# Nanobody swaps against a Patescibacteria DRBM domain-containing protein

Target sequence: MDQKENGYRAAAKFILENVVCELPEIIEKKLYMDPKSRFQERAQEKESITPSYRVMEESGPDHDKKFVVGVYLGEELIAEGKGSSKQEAQKDAALRALENRGW

Starting nanobody sequence: QVQLVESGGGSVQAGGSLRLSCAASGNIRRVAILGWFRQGPGKEREGVASIVRVSGRTYYTDSVKGRFTISQDNAKNTIYLQMNSLKPEDTAMYFCAGIGQPPLSGLEPEDFEYWGRGTQVTVSS

In silico complex, binder last:
Amino acid sequence: MDQKENGYRAAAKFILENVVCELPEIIEKKLYMDPKSRFQERAQEKESITPSYRVMEESGPDHDKKFVVGVYLGEELIAEGKGSSKQEAQKDAALRALENRGW
Amino acid sequence: QVQLVESGGGSVQAGGSLRLSCAASGNIRRVAILGWFRQGPGKEREGVASIVRVSGRTYYTDSVKGRFTISQDNAKNTIYLQMNSLKPEDTAMYFCAGIGQPPLSGLEPEDFEYWGRGTQVTVSS
Repeated sequence: MDQKENGYRAAAKFILENVVCELPEIIEKKLYMDPKSRFQERAQEKESITPSYRVMEESGPDHDKKFVVGVYLGEELIAEGKGSSKQEAQKDAALRALENRGW
Repeated sequence: QVQLVESGGGSVQAGGSLRLSCAASGNIRRVAILGWFRQGPGKEREGVASIVRVSGRTYYTDSVKGRFTISQDNAKNTIYLQMNSLKPEDTAMYFCAGIGQPPLSGLEPEDFEYWGRGTQVTVSS
């Protein structure tokens, strides 16, 4: 058995595992990076417009509120988002807007 | 500008069904909500159903829940109103309407910007 070959395979495995282990975190950071900031940067870059958010609906009992928030570019509604808070609904709306625009 | 053209109205017996269509054309990206309103003889115009174009979220007035279904075909820029279990009380001129920046809720006629000419629905006993 070539022990030098086993050493190279162990080193290669170590490198791949450490790089691969970091990929999920890097992807999650990008996926969880402030979606409102991401959509704002894309909207300003592509259309020179700052997005605006509006509560479209608020419903449910005080202990289980549900919000629907719309995100606009100018006069155009781009997406709606939902959440148990306005902030969650805005994040959801921004993510859906990125998807709707293919950004 | 946005143009709305209704079709599919007619006469049916009580218990019957009709399907209305509303084709939208022009600058439709400015239309966030499309909906159906109706006005019976001697009555005020009232909201029936609405749909948010980008999300498909719907609203119905209580008197039509379970009987009417609003839907959309965004490829054709068309909304539909499937009306089942029709009653004589549903007799009205039905209008398609649209609004660009919605009020937060409701189907108030005063809030809608674009209107079709209407299509008559008559339900006989």

The site on this DRBM domain-containing protein lay mainly on strands, with acidic side chains around a hydrophobic patch. In the starting nanobody, CDR1 residues R29, R30 and A32 met target E76, E75 and L77, respectively. CDR2 residues V52, V54, S55 and R57 covered target E57, V68 and L77 through E80, while P102 in CDR3 rested on target M56. Numbering is sequential along each chain and follows no antibody scheme.

All structures and binding outcomes here were computed, and none was measured. Each candidate was built from and compared with the best design so far, called the template.

## V52H/S55H/P102A/L104V

The binder with V52H/S55H/P102A/L104V was predicted to bind far less avidly than the template. Binder V52 and S55 had both met target E80, S55 through a hydrogen bond, and P102 had lain against target M56. Binder L104 had no consistent contact. The candidate could not be placed reliably, and no single swap could be blamed.

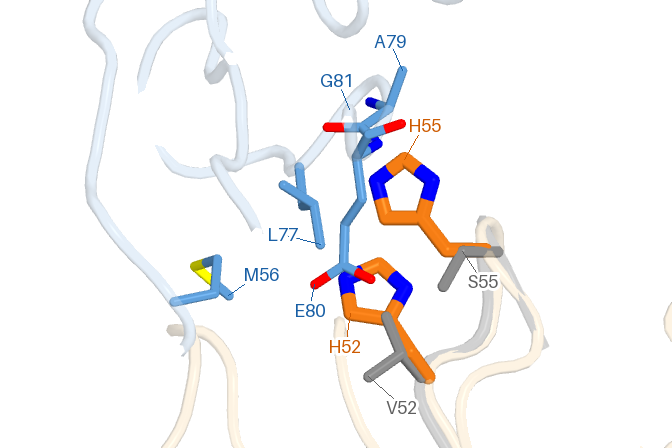
S55H and V52H are overlaid on the template's pose near target L77, A79 and E80, with old side chains gray, new ones orange and target residues blue. Here and below, any dashes link polar atoms that lie close in one sampled model; the text follows the consensus of the predictions, so the two can differ.

## V54M

V54M loosened the binder's modelled grip drastically. Binder V54 had nestled against target L77, I78 and A79, whereas methionine gave no dependable pose. Both side chains are hydrophobic, so the patch probably suited valine's short, branched shape in particular.

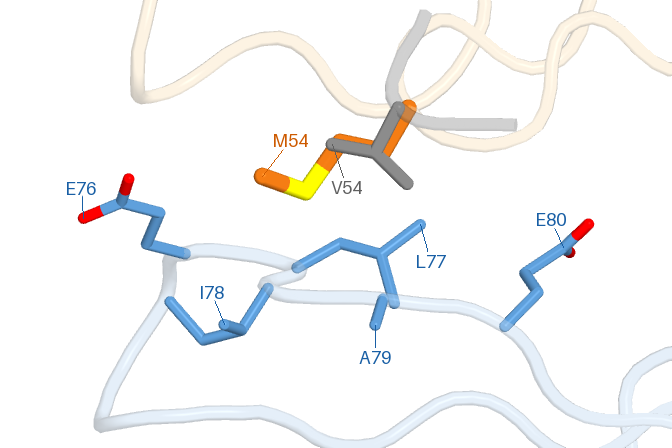
V54M is overlaid on the template's pose beside target L77, I78 and A79.

## D111A

D111A was computed to be favorable for binding and entered the template. Neither residue at this CDR3 position touched the target consistently, so contacts did not explain the gain. Shedding a negative charge may have helped against an acidic site, or the loop may have settled differently.

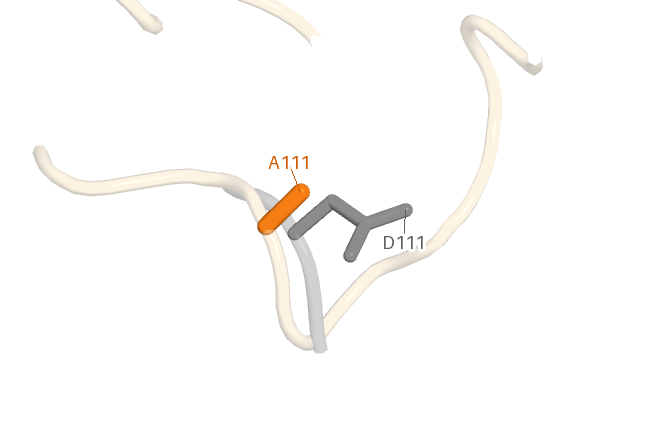
D111A is shown with no target residue close enough to draw.

## L104P

With L104P, predicted binding appeared enhanced, and the swap was carried forward. In the template carrying A111, binder L104 lay against target M56, while proline only grazed target V55 and M56. Since direct contact became lighter, the benefit may have come from proline restraining the CDR3 backbone.

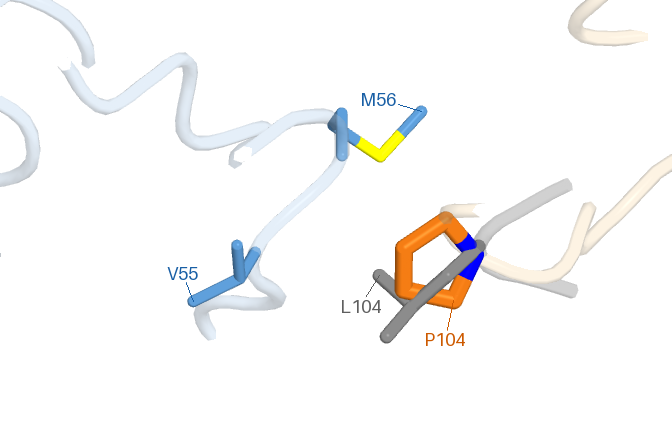
L104P is shown beside target V55 and M56.

## Q101L

The Q101L candidate was expected to bind much less avidly than the template. Binder Q101 had packed against target R54 and Y72, and leucine left the complex without a reliable pose. Glutamine's slender chain and polar tip probably suited these neighbors better than a branched hydrocarbon.

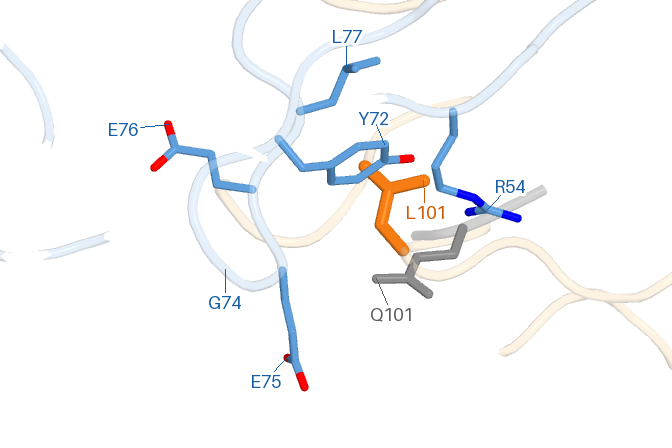
Q101L is overlaid on the template's pose near target R54, Y72 and E75.

## S105G

S105G sharply loosened the predicted grip. Binder S105 had no lasting target contact, yet the glycine candidate could not be docked with confidence. The contacts offered no explanation, though glycine may have made this version of CDR3 too flexible.

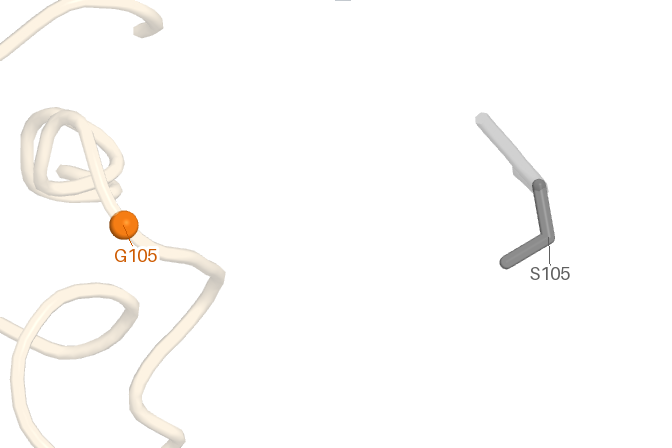
S105G is overlaid on the template's pose, with no target residue near enough to draw.

## E113D

E113D was strongly unfavorable for modelled binding. Neither acid engaged the target steadily, but binder Q101 lost its contact with target R54. Shortening the side chain by one carbon preserved its charge, which suggested an indirect effect on how CDR3 was held.

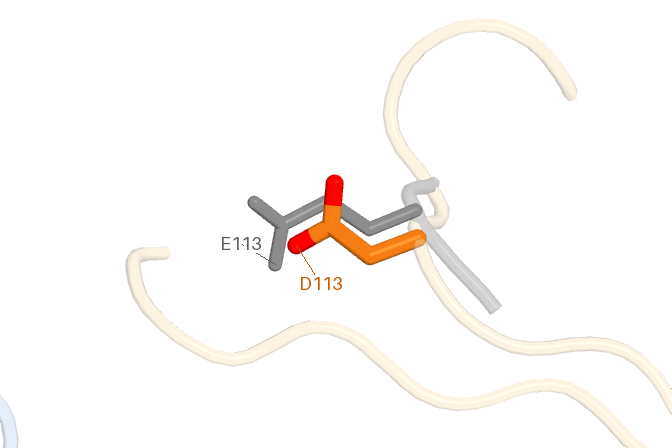
E113D is shown without target residues, as none lies close enough.

## Q101Y

With Q101Y, computed binding appeared greatly diminished. The contacts of binder Q101 with target R54 and Y72 gave way to an uncertain pose. Tyrosine has a polar tip but fared as poorly as leucine, so glutamine's shape or its amide seemed to matter more than polarity in general.

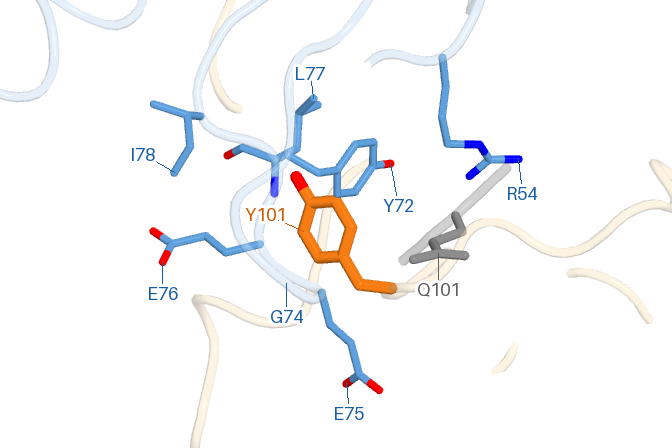
Q101Y is overlaid on the template's pose near target R54, Y72 and L77.

## G100R

The binder with G100R was predicted to bind less avidly than the template. Arginine formed a salt bridge with target E75, but the backbone hydrogen bond from binder G100 to target Y72 disappeared, as did the contact between binder Q101 and target R54. The new charge pair apparently did not repay the disturbance to the loop.

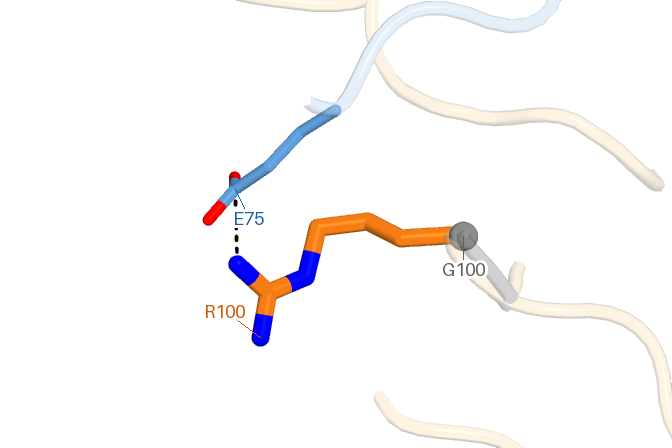
G100R is shown beside target E75.

## R30W/S55E/R57D/G100T

Together, R30W/S55E/R57D/G100T severely loosened the modelled grip. Binder R30 had formed a salt bridge with target E75, and R57 with target E57 and E80. Binder S55 and the G100 backbone had hydrogen-bonded to target E80 and Y72, respectively. No trustworthy pose remained. Removing two positive charges and adding two negative ones plausibly repelled this acidic surface, although the individual effects could not be separated.

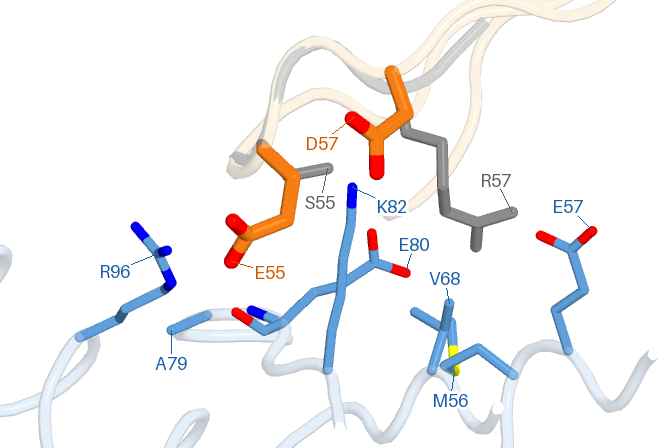
R57D and S55E are overlaid on the template's pose near target E57, V68 and E80.

## S55D

S55D was predicted to be highly unfavorable for binding. The small hydroxyl side chain of binder S55 had packed against target E80 and hydrogen-bonded to it, whereas aspartate yielded no settled pose. An ionized aspartate cannot donate that bond, and it would also put like charges side by side.

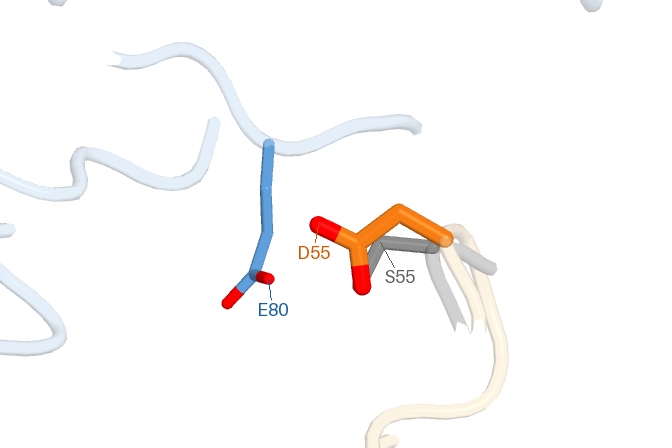
S55D is overlaid on the template's pose beside target E80.

## I33M/Y59H/P104M/S105G

With I33M/Y59H/P104M/S105G, predicted binding appeared enhanced, and all four swaps joined the template. Binder M104 packed against target E57, where proline had only brushed V55 and M56. In CDR2, binder H59 lightly touched target E57, which tyrosine had not steadily reached. Binder positions 33 and 105 made no regular contact before or after.

The gain belonged to the group as a whole. S105G had done badly alone, so its effect seemed to depend on the accompanying swaps, perhaps on losing the neighboring proline.

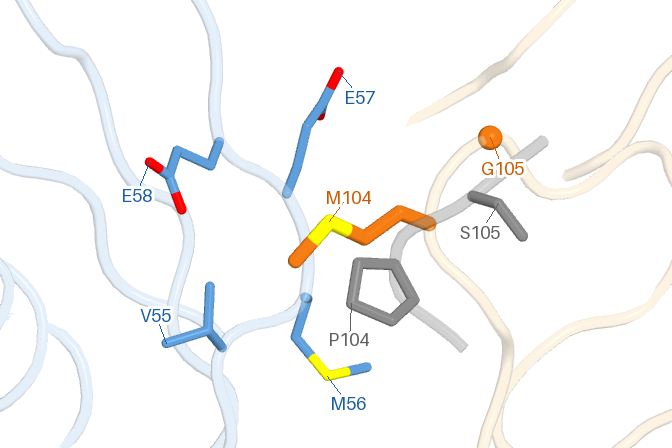
P104M and S105G are shown near target V55, M56, E57 and E58.

## R57K

The R57K candidate was expected to bind far less avidly than the template. Binder R57 had bridged target E57 and E80 while lying against V68. Lysine kept the positive charge but produced no convincing pose. Arginine's longer reach and broad guanidinium group were probably needed to engage both glutamates at once.

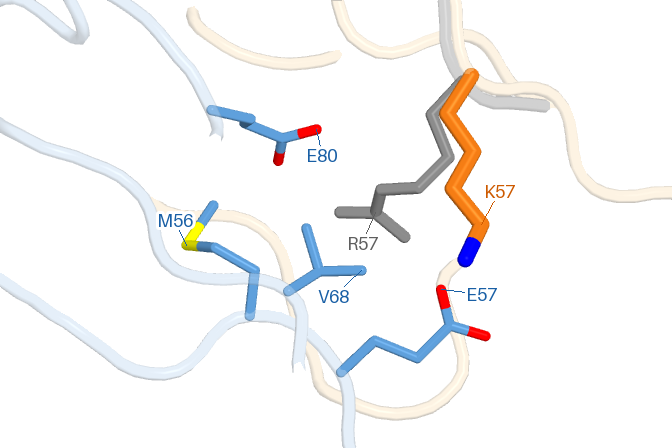
R57K is overlaid on the template's pose near target E57, V68 and E80.

## R57Y

R57Y greatly loosened the computed grip. The salt bridges to target E57 and E80 and the packing on V68 were lost, and the binder adopted a different pose with Y57 against target R101. Together with the lysine result, this suggested that arginine anchored the original orientation.

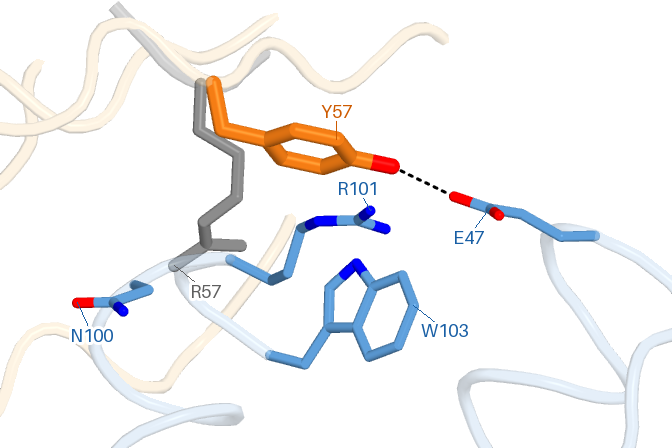
R57Y is shown near target N100, R101 and W103, with the template overlaid on the candidate's pose.

## S55I

S55I was strongly unfavorable for predicted binding. Isoleucine could not reproduce the hydrogen bond from binder S55 to target E80, and the pose became unreliable. Since this neutral swap fared as badly as aspartate, repulsion was unlikely to be the whole explanation. Both replacements were larger than serine and lacked its hydroxyl.

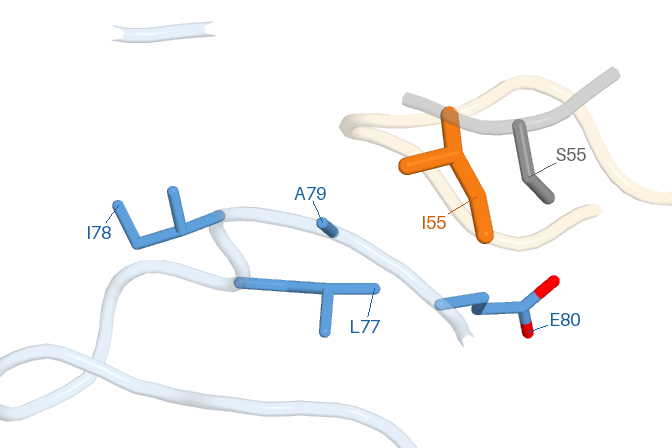
S55I is shown beside target L77, I78, A79 and E80.

## R29W

With R29W, modelled binding appeared much diminished. Binder R29 had lain against target E76, while tryptophan only skimmed E75 and E76 and the pose shifted. A flexible, positive side chain probably suited this acidic edge better than a rigid ring, even without a salt bridge.

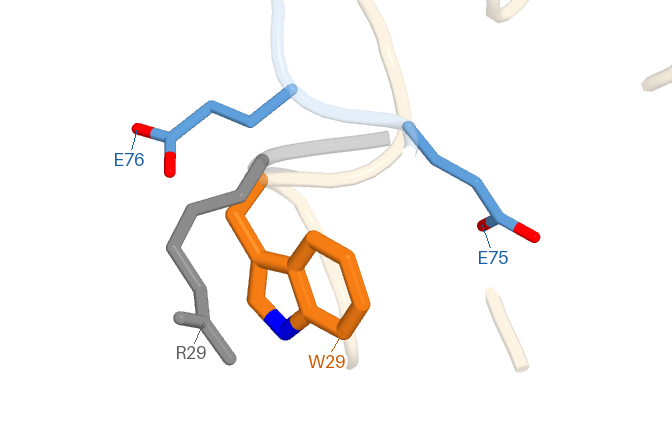
R29W is shown beside target E75 and E76.

## G100N

The binder with G100N was predicted to bind about as avidly as the template, which was retained. Binder N100 kept the backbone hydrogen bond to target Y72 and added a hydrogen bond to the backbone of target E75, without a clear gain. The contrast with arginine suggested that a side chain was tolerable here if the bond to Y72 survived.

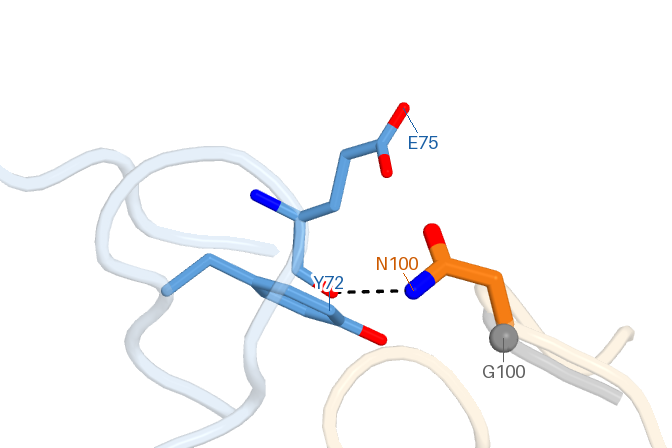
G100N is shown beside target Y72 and E75.

## M104Y

M104Y left the modelled grip about as it was and was not adopted. Binder M104 had packed against target E57, whereas tyrosine spread across M56, E57 and E58. Broader contact brought no evident benefit, suggesting that this position had room for bulk but did not reward more of it.

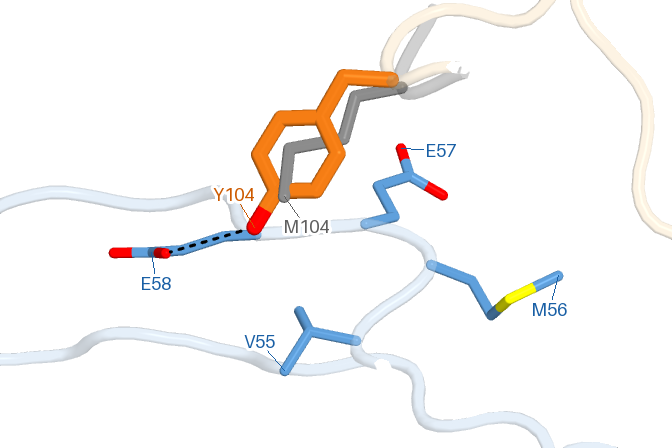
M104Y is shown beside target V55, M56, E57 and E58.

## The final design and what the target favored

Best design overall: QVQLVESGGGSVQAGGSLRLSCAASGNIRRVAMLGWFRQGPGKEREGVASIVRVSGRTHYTDSVKGRFTISQDNAKNTIYLQMNSLKPEDTAMYFCAGIGQPPMGGLEPEAFEYWGRGTQVTVSS

This design carried I33M/Y59H/L104M/S105G/D111A relative to the start. It was predicted to bind far better than the starting nanobody, with a confidently modelled interface.

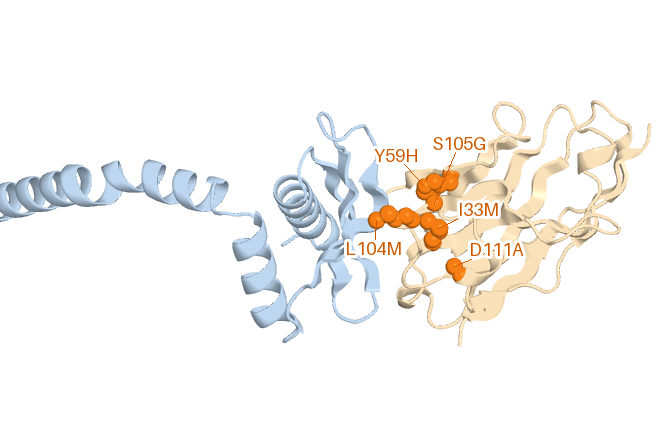
The final complex is shown with the target pale blue, the binder pale orange and side chains that differ from the start as orange spheres.

The predictions favored preserving the CDR2 core of the interface. That meant a compact valine at binder position 54 against target L77 through A79, a small hydroxyl at 55 for target E80, and arginine at 57 spanning target E57 and E80. In CDR1, they favored arginine at 29 beside target E76. Binder R30, A32 and V52 also kept their contacts, though none was changed on its own.

In CDR3, the predictions favored glutamine at binder position 101 against target Y72, with glycine or asparagine at 100 preserving the backbone bond to that tyrosine. Binder P102, also never changed alone, packed against target M56 and made a backbone hydrogen bond to target R54 in the final model. Position 104 was more permissive and accepted methionine or tyrosine about equally.

The predictions disfavored acids facing target E80, bulkier or more hydrophobic replacements at binder positions 29, 54, 55 and 101, and even the conservative swaps R57K and E113D. The computed gains came from swaps around the main contacts, where changes such as S105G could be judged only in the context of the rest of the binder.